Nanobody variants against an archaeal thioredoxin

The starting design was a 118-residue nanobody (VHH), modelled with its CDR3, its CDR2 and part of its framework resting against a thioredoxin from Archaea. All structures and binding outcomes here were computed, and none was tested by experiment.

Target sequence: MSTIKVTDSDFQDTIQNNELVLIDFWAPWCGPCKAIAPVLEEISNEHSNVVIAKMNTDENPTISSQHGIMSIPTMMIFKNGQLVDRLVGALPKPAILQKLEAHF

Starting design: EVQLVESGGRLVRTGGSLRLSCAASGSAISRYHYGWFRQAPGKEREVVALINVQGDLTWHADFVKGRFTISRDNAKNTVYLQMNSLKPEDTAVYYCAAALATGPREYWGQGTQVTVSS

Folding the sequences together gives this model.
């Protein structure tokens, strides 16, 4: 499945209704965010057991502020509705997969 | 590299006030966003307040409800947290943190203990 969009209003349902979720915090002005977008699409298509959801922080400031996001891209991994890991910066595909695999 | 040193934490009574300071040093520290975080024993670290580069956009967690105010003085390279109407629930180690908007790193201080007694 492709990556999905998540907003301040459906964030809680997204992390509660899916067993493993990666949230990618991004913005249109963020070059490094754009650089990892195709990597996240690849992972989403290759791994049906993870939901990869993208949150635009310009449009959805509430969740990012509540989680103390100070820089983007930042990714958070939720398992069964609980935050289990946090990745800061534009990481290469193997590094993102290594973190996800720890929670399969 | 950036170093952050918090100060000002101490024992205060319920209803009291306290001002925390975070002294920043290193390269390009005026271009950083800053935040105050706290961690009580047995609890996860939580964000208290955030401030942007210019100091004109701030965010405060709902649980501080206008009681705390983050500010920065770029001339002194210092970030402050003014804490008013303190409650026992505010007892925690308070950490200062810094990051560039798109940088790969977050920098953290060692923390300063705030204890609010009844």
């Amino acid at each position: 499945m492709s990556t999905i969009k998540v907003t301040d209003s459906d964030f809680q349902d997204t992390i509660q209704n899916n067993e493993l979720v990666l949230i990618d915090f991004w913005a249109p002005w963020c070059g490094p965010c754009k650089a990892i977008a195709p990597v996240l699409e690849e992972i989403s298509n290759e791994h049906s057991n993870v939901v990869i959801a993208k949150m635009n922080t310009d449009e959805n400031p509430t969740i990012s502020s509540q989680h103390g996001i100070m820089s983007i891209p930042t990714m958070m991994i939720f398992k069964n509705g609980q935050l289990v890991d946090r990745l800061v910066g534009a990481l290469p595909k193997p590094a993102i997969l290594q973190k996800l695999e720890a929670h399969f | 590299e950036v170093q952050l040193v918090e100060s000002g934490g101490r024992l205060v009574r319920t209803g009291g006030s306290l001002r925390l300071s975070c002294a920043a040093s290193g390269s390009a520290i005026s271009r950083y966003h800053y935040g105050w975080f706290r961690q009580a024993p047995g609890k996860e670290r939580e964000v208290v307040a955030l401030i942007n580069v210019q100091g004109d956009l701030t965010w405060h967690a709902d649980f501080v409800k206008g009681r705390f105010t983050i500010s920065r003085d770029n001339a002194k390279n210092t970030v402050y947290l003014q804490m008013n109407s303190l409650k026992p629930e505010d007892t925690a180690v308070y950490y200062c943190a810094a990051a560039l908007a798109t940088g790969p790193r977050e920098y953290w201080g060692q923390g300063t203990q705030v204890t609010v007694s009844s």

Numbering is sequential along each chain and follows no antibody scheme. Residues belong to the binder unless marked as the target's.

The interface centred on target M70, a loop residue surrounded by framework F37 and by A97, A99 and E106 of CDR3. Also in CDR3, A101 formed a backbone-to-backbone hydrogen bond with target I72 and lay against target W29, while T102 met target W29 and C30. E106 additionally touched target V88 and formed a salt bridge with target R86. In CDR2, L50 and W59 rested on the helical target residue S65. W59 and framework V47 reached target Q66, and F37 and V47 covered target G68. This design was the first reference, and any variant that ranked above the reference replaced it.

1. Given L100K + T102G, the binder was predicted to bind far worse. In the reference CDR3, L100 had only grazed target M70 and S71, whereas T102 had packed against target W29 and C30. The variant could not be placed reliably, so its contacts were unknown. Glycine removed a packing side chain and may have loosened the loop, while lysine brought a charge near a largely uncharged surface. Either could have been responsible, and neither was kept.

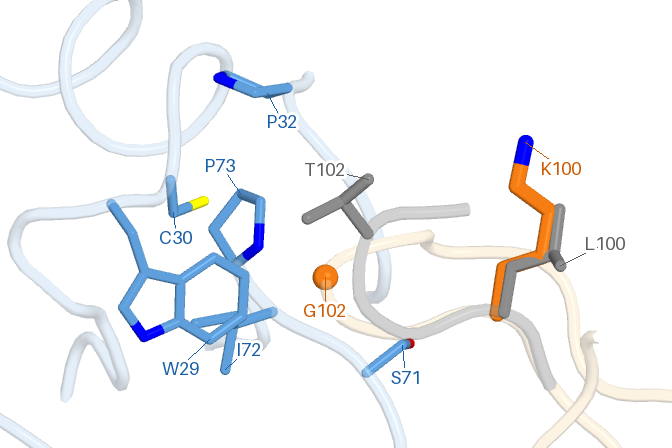
L100K + T102G laid onto the earlier design's pose, with old side chains gray, new ones orange and target residues, including W29, C30 and S71, blue. Each close-up shows one of several predicted models, with close polar atoms joined by dashes; the discussion ignores those that don't recur across predictions.

2. The mutation set H33N + A101I outperformed the reference by a wide margin in predicted binding. In CDR1, H33 had made only marginal contact with target M70, but N33 hydrogen-bonded to its backbone. I101 preserved the contacts that alanine had made with target W29 and I72, and L50 gained packing against target G68. A small amide suits the exposed backbone of a loop, so the new bond was a plausible cause, although the mutations were not tested separately. This variant became the reference.

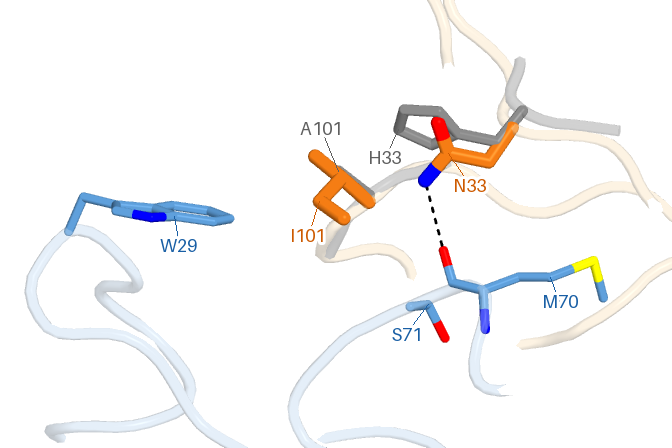
H33N + A101I beside target W29, M70 and S71.

3. Predicted affinity for the Y34V + Q54R + I101A variant went up. V34 in CDR1 brushed target M70 as tyrosine had, and position 54 in CDR2 had no stable target contact before or after. The restored A101 still engaged target W29 and I72, so isoleucine was not needed for those interactions. N33 now packed against target M70 as well as bonding to it, perhaps because the neighbouring valine let CDR1 settle differently. The mutated residues' own contacts did not explain the gain. All three mutations were carried forward.

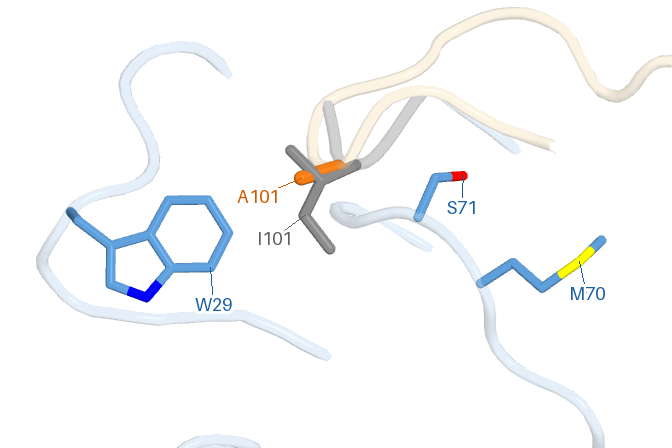
I101A near target W29, M70 and S71.

4. The computed effect of N52F + L57R on binding was favorable. Neither CDR2 position had touched the target consistently, but F52 now lightly met target S65 and I69, and R57 reached the edge of target P61 and S65. Elsewhere, R54 came to lie against target W29 and P104 against target V88, while L50 left target G68 and E106 left target V88. Arginine can stack well on a tryptophan ring, so the benefit may have come partly from this wider adjustment. The variant became the reference.

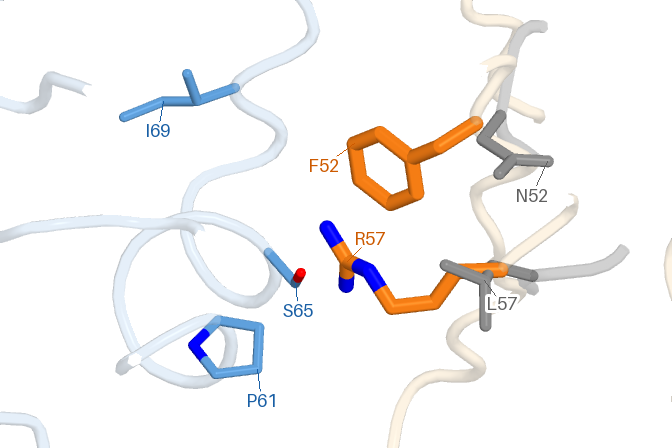
N52F + L57R with target P61, S65 and I69.

5. In terms of predicted binding, F52Y + W59L was a step backward. Y52 replaced the light contacts of phenylalanine with hydrogen bonds to target S65 and the backbone of target I69, and R54 gained a salt bridge with target D58. However, L59 reached only target S65, whereas tryptophan had also covered target Q66. The added polar interactions, which must compete with water, apparently did not make up for losing a broad ring over the helix. The reference was retained.

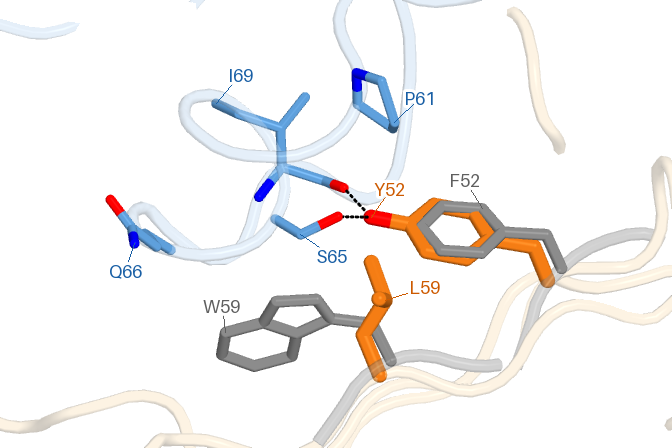
F52Y + W59L with target P61, S65, Q66 and I69.

6. In the modelled complex, the R57M + A99W variant bound far less favorably than the reference. R57 had sat at the periphery, near target P61 and S65, whereas A99 had pressed directly against target M70. No dependable binding geometry emerged for the variant. A tryptophan probably could not fit where a methyl group had sufficed, though the loss of arginine may also have mattered. Both mutations were dropped.

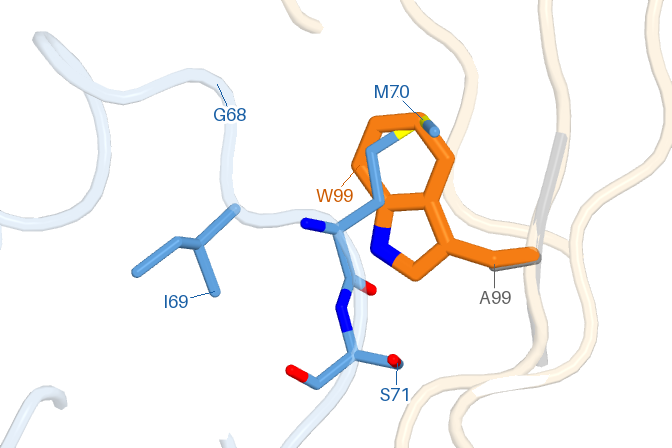
A99W laid onto the earlier design's pose, beside target G68, I69, M70 and S71.

7. With W59Q + A98T, the binder was expected to bind worse. Like leucine before it, Q59 kept the contact with target S65 and lost that with target Q66. T98 in CDR3 remained as marginal to target M70 as alanine had been. L50 regained target G68, and the G103 backbone formed a hydrogen bond with target S71. The repeated loss at position 59 suggested that coverage of the helix mattered more than these additions, and the reference stood.

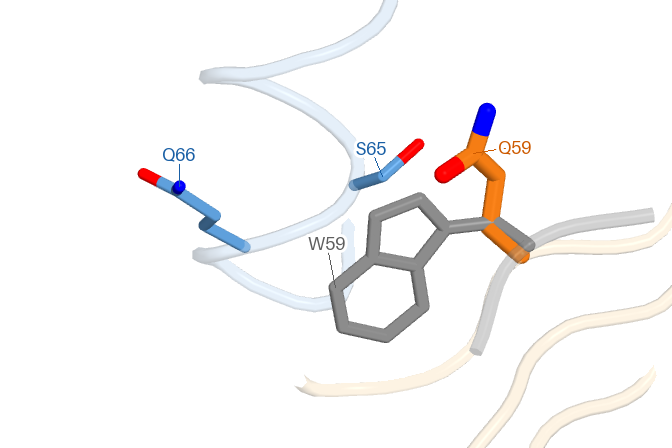
W59Q beside target S65 and Q66.

8. The set V34M + R54F + E106M underperformed the reference in the predictions. Each position kept its partner: M34 grazed target M70, F54 lay against target W29, and M106 packed against target M70. P104 lost target V88, while L50 gained target M70 and the G103 backbone bonded to target S71. These contacts gave no clear explanation, but exchanging charged side chains for hydrophobic ones brought no net benefit in this combination. The variant was set aside.

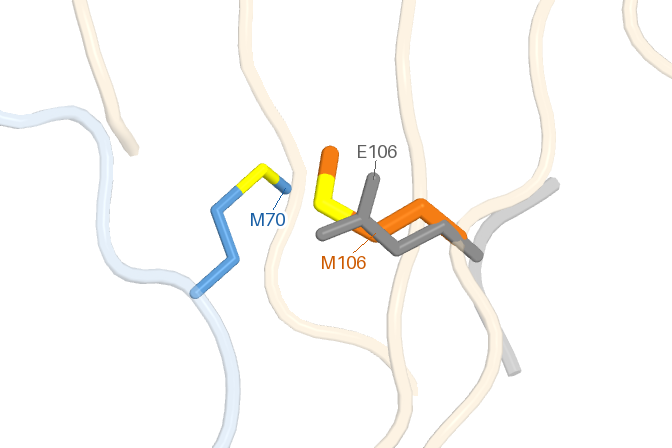
E106M next to target M70.

9. Predicted affinity for the L50H + T102W variant fell sharply. H50 touched target G68 in addition to target S65. W102 added target C30 to the contacts with target W29 and P32 that threonine made in the reference, and the G103 backbone bonded to target S71. More extensive contact thus failed to account for the result. Partial burial of a polar histidine, or crowding by tryptophan near target W29, may have been costly. Neither mutation was kept.

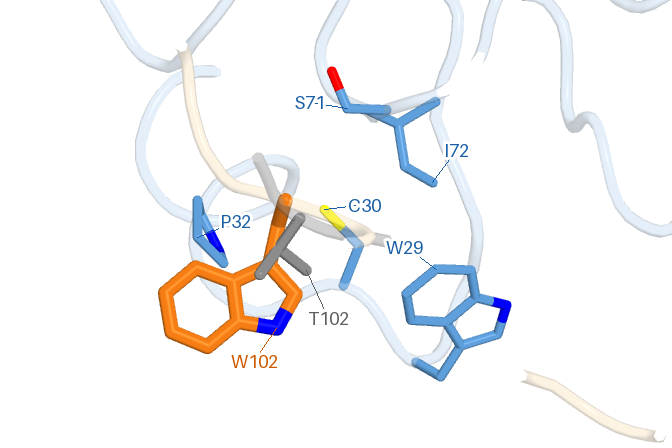
T102W among target W29, C30, P32, S71 and I72.

10. The computed effect of W59M + A101I on binding was unfavorable. M59 held target S65 but not target Q66, and I101 made the same contacts with target W29 and I72 as alanine. L50 gained target G68, and E106 replaced P104 against target V88. Because isoleucine had been tolerated in variant 2, the loss of tryptophan was the likelier cause. The reference was unchanged.

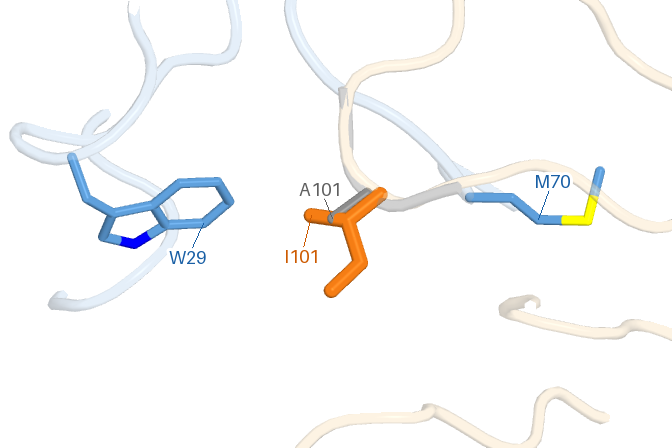
A101I beside target W29 and M70.

11. For predicted binding, F52M + W59H + A97Y was a large step backward. M52 exchanged light contacts with target S65 and I69 for packing against target M70, and H59 lost target Q66. Y97 still met target M70, but F37 and E106 no longer did, and V47 left target G68. New contacts from L50 to target M70 and from the L100 and G103 backbones to target S71 did not compensate. The bulky tyrosine may have displaced its neighbours, compounding the loss of W59. The variant was not adopted.

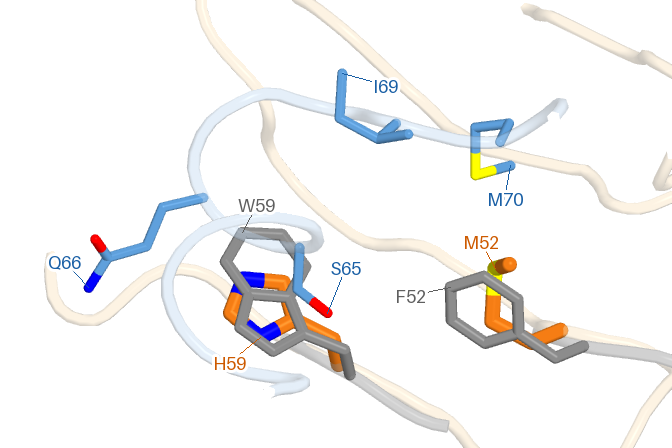
F52M + W59H with target S65, Q66, I69 and M70.

12. In the modelled complex, the I29V + F52Y + P104A variant bound about as favorably as the reference. Position 29 in CDR1 remained without a lasting target contact. Y52 hydrogen-bonded to target S65, and the G103 backbone to target S71, while A104 only skimmed target V88 and G89 where proline had packed against the valine. Small gains and losses may have cancelled. The apparent tolerance of Y52 also pointed to W59L as the liability in variant 5. The reference was kept.

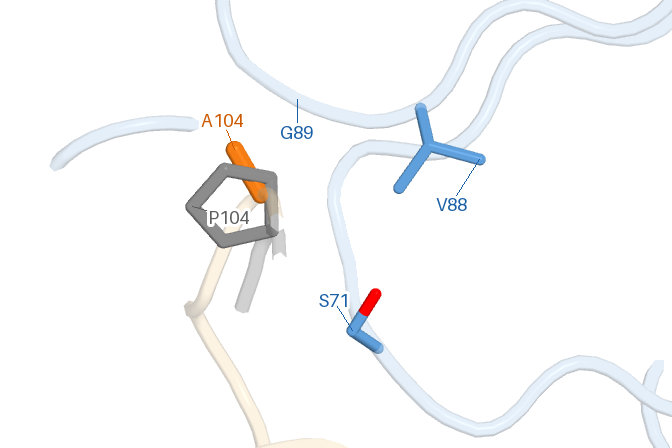
P104A near target S71, V88 and G89.

13. Given N33F + A99S, the binder was predicted to bind far worse. Both new residues still packed against target M70, but the phenylalanine side chain could not supply the hydrogen bond that N33 had made to the target backbone. Serine also placed a hydroxyl against a nonpolar side chain that a methyl group had suited. Either mismatch could have contributed, and neither mutation was carried forward.

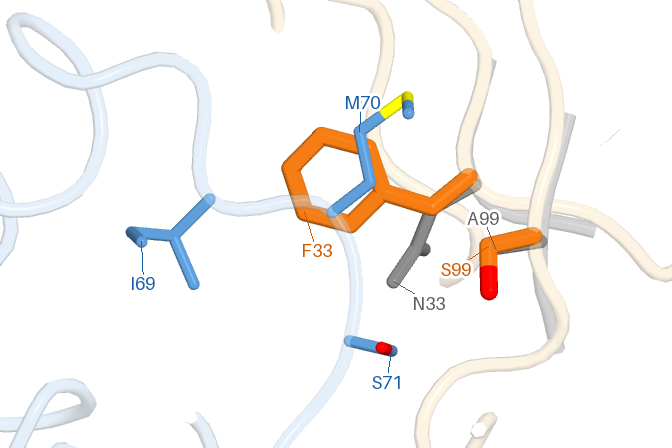
N33F + A99S with target I69, M70 and S71.

14. The pair G35M + A97I ranked below the reference in predicted binding. G35 in CDR1 had scarcely reached target M70, whereas M35 packed against target G68 and M70. I97 kept alanine's contact with target M70. Meanwhile, F37 lost both target G68 and M70, and E106 lost the latter, although L50 gained target G68 and the G103 backbone bonded to target S71. The larger side chains seemed to take space that others had already filled well. The reference stood.

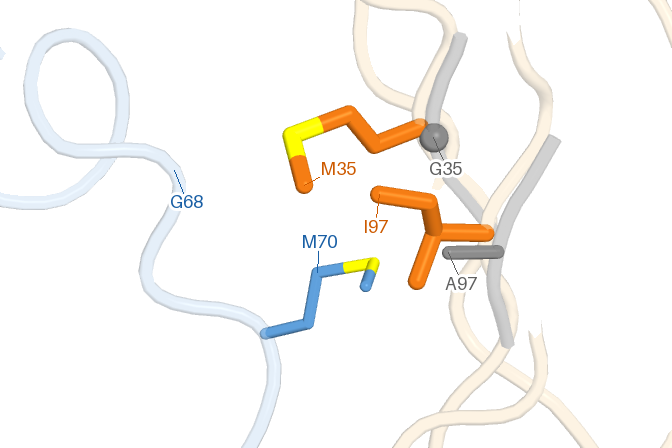
G35M + A97I beside target G68 and M70.

15. Predicted affinity for the G35P + P104G variant dropped steeply. P35 made fuller contact with target M70 than glycine had, while G104 traded packing against target V88 for glancing contacts with target S71, V88 and G89. These modest changes hardly explained so large a loss. Backbone effects were plausible, since proline could distort the strand at position 35 and glycine could make CDR3 more mobile. Both mutations were discarded.

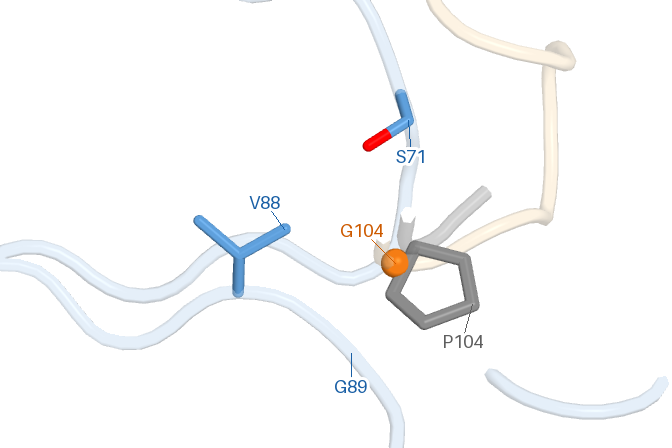
P104G near target S71, V88 and G89.

16. The computed effect of N33Y + R57K + A101L on binding was strongly unfavorable. In the reference, N33 had bonded to target M70, R57 had brushed target P61 and S65, and A101 had engaged target W29 and I72. The variant's placement was too uncertain to assign contacts. Lysine conserved the charge at 57, and position 101 had earlier accepted isoleucine, so the aromatic ring at 33 was the leading suspect, in keeping with variant 13. The reference was retained.

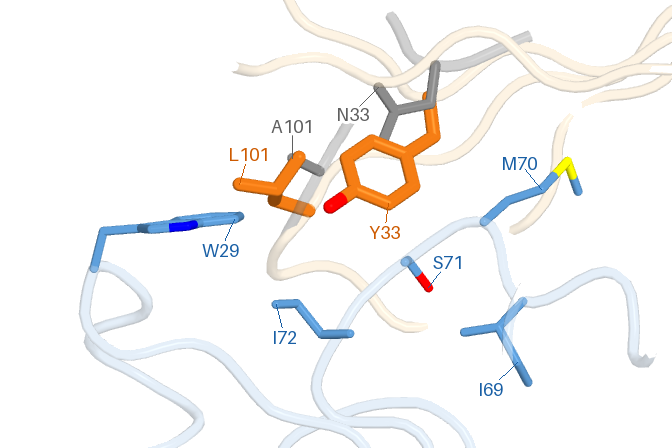
N33Y + A101L laid onto the earlier design's pose, beside target W29, I69, M70, S71 and I72.

The best design overall was variant 4, which carried H33N + Y34V + N52F + Q54R + L57R relative to the start. Its interface was predicted with confidence, and its computed binding ranked far above that of the starting design.

Final design: EVQLVESGGRLVRTGGSLRLSCAASGSAISRYNVGWFRQAPGKEREVVALIFVRGDRTWHADFVKGRFTISRDNAKNTVYLQMNSLKPEDTAVYYCAAALATGPREYWGQGTQVTVSS

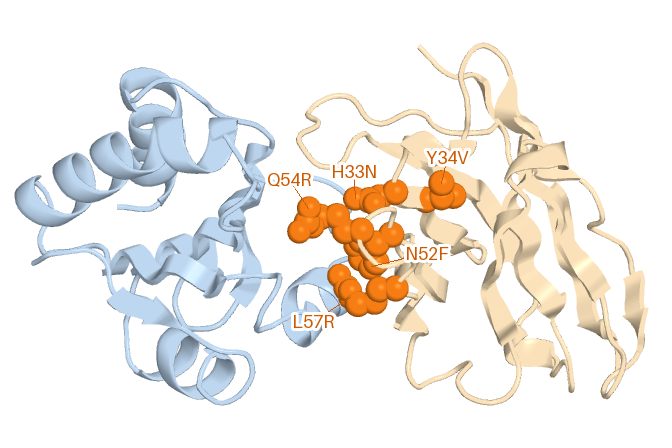
The whole final complex, with the target pale blue, the binder pale orange and the side chains that differ from the start as orange spheres.

Taken together, the predictions favored a close but uncrowded fit around target M70. A small polar N33 bonded to its backbone, small A97 and A99 left room for its side chain, and F37 and E106 completed the surroundings, with F37 and V47 covering target G68. On the helix, they favored L50 against target S65 and a broad W59 ring spanning target S65 and Q66; every variant that replaced this tryptophan lost the latter contact and ranked lower. Around target W29, the preferred arrangement used R54, a compact T102 and A101, whose backbone bond to target I72 persisted with isoleucine. P104 covered target V88, although alanine there and tyrosine at 52 were tolerated in combination.

The predictions disfavored variants with aromatic residues at 33, replacements of G35, added bulk at 97, a bulky or polar residue at 99, or glycine or tryptophan at 102. Because mutations always came in groups, these preferences remained inferences. Extra contacts alone did not ensure better predicted binding, particularly when they came at the expense of the fit around target M70 or the coverage of the helix.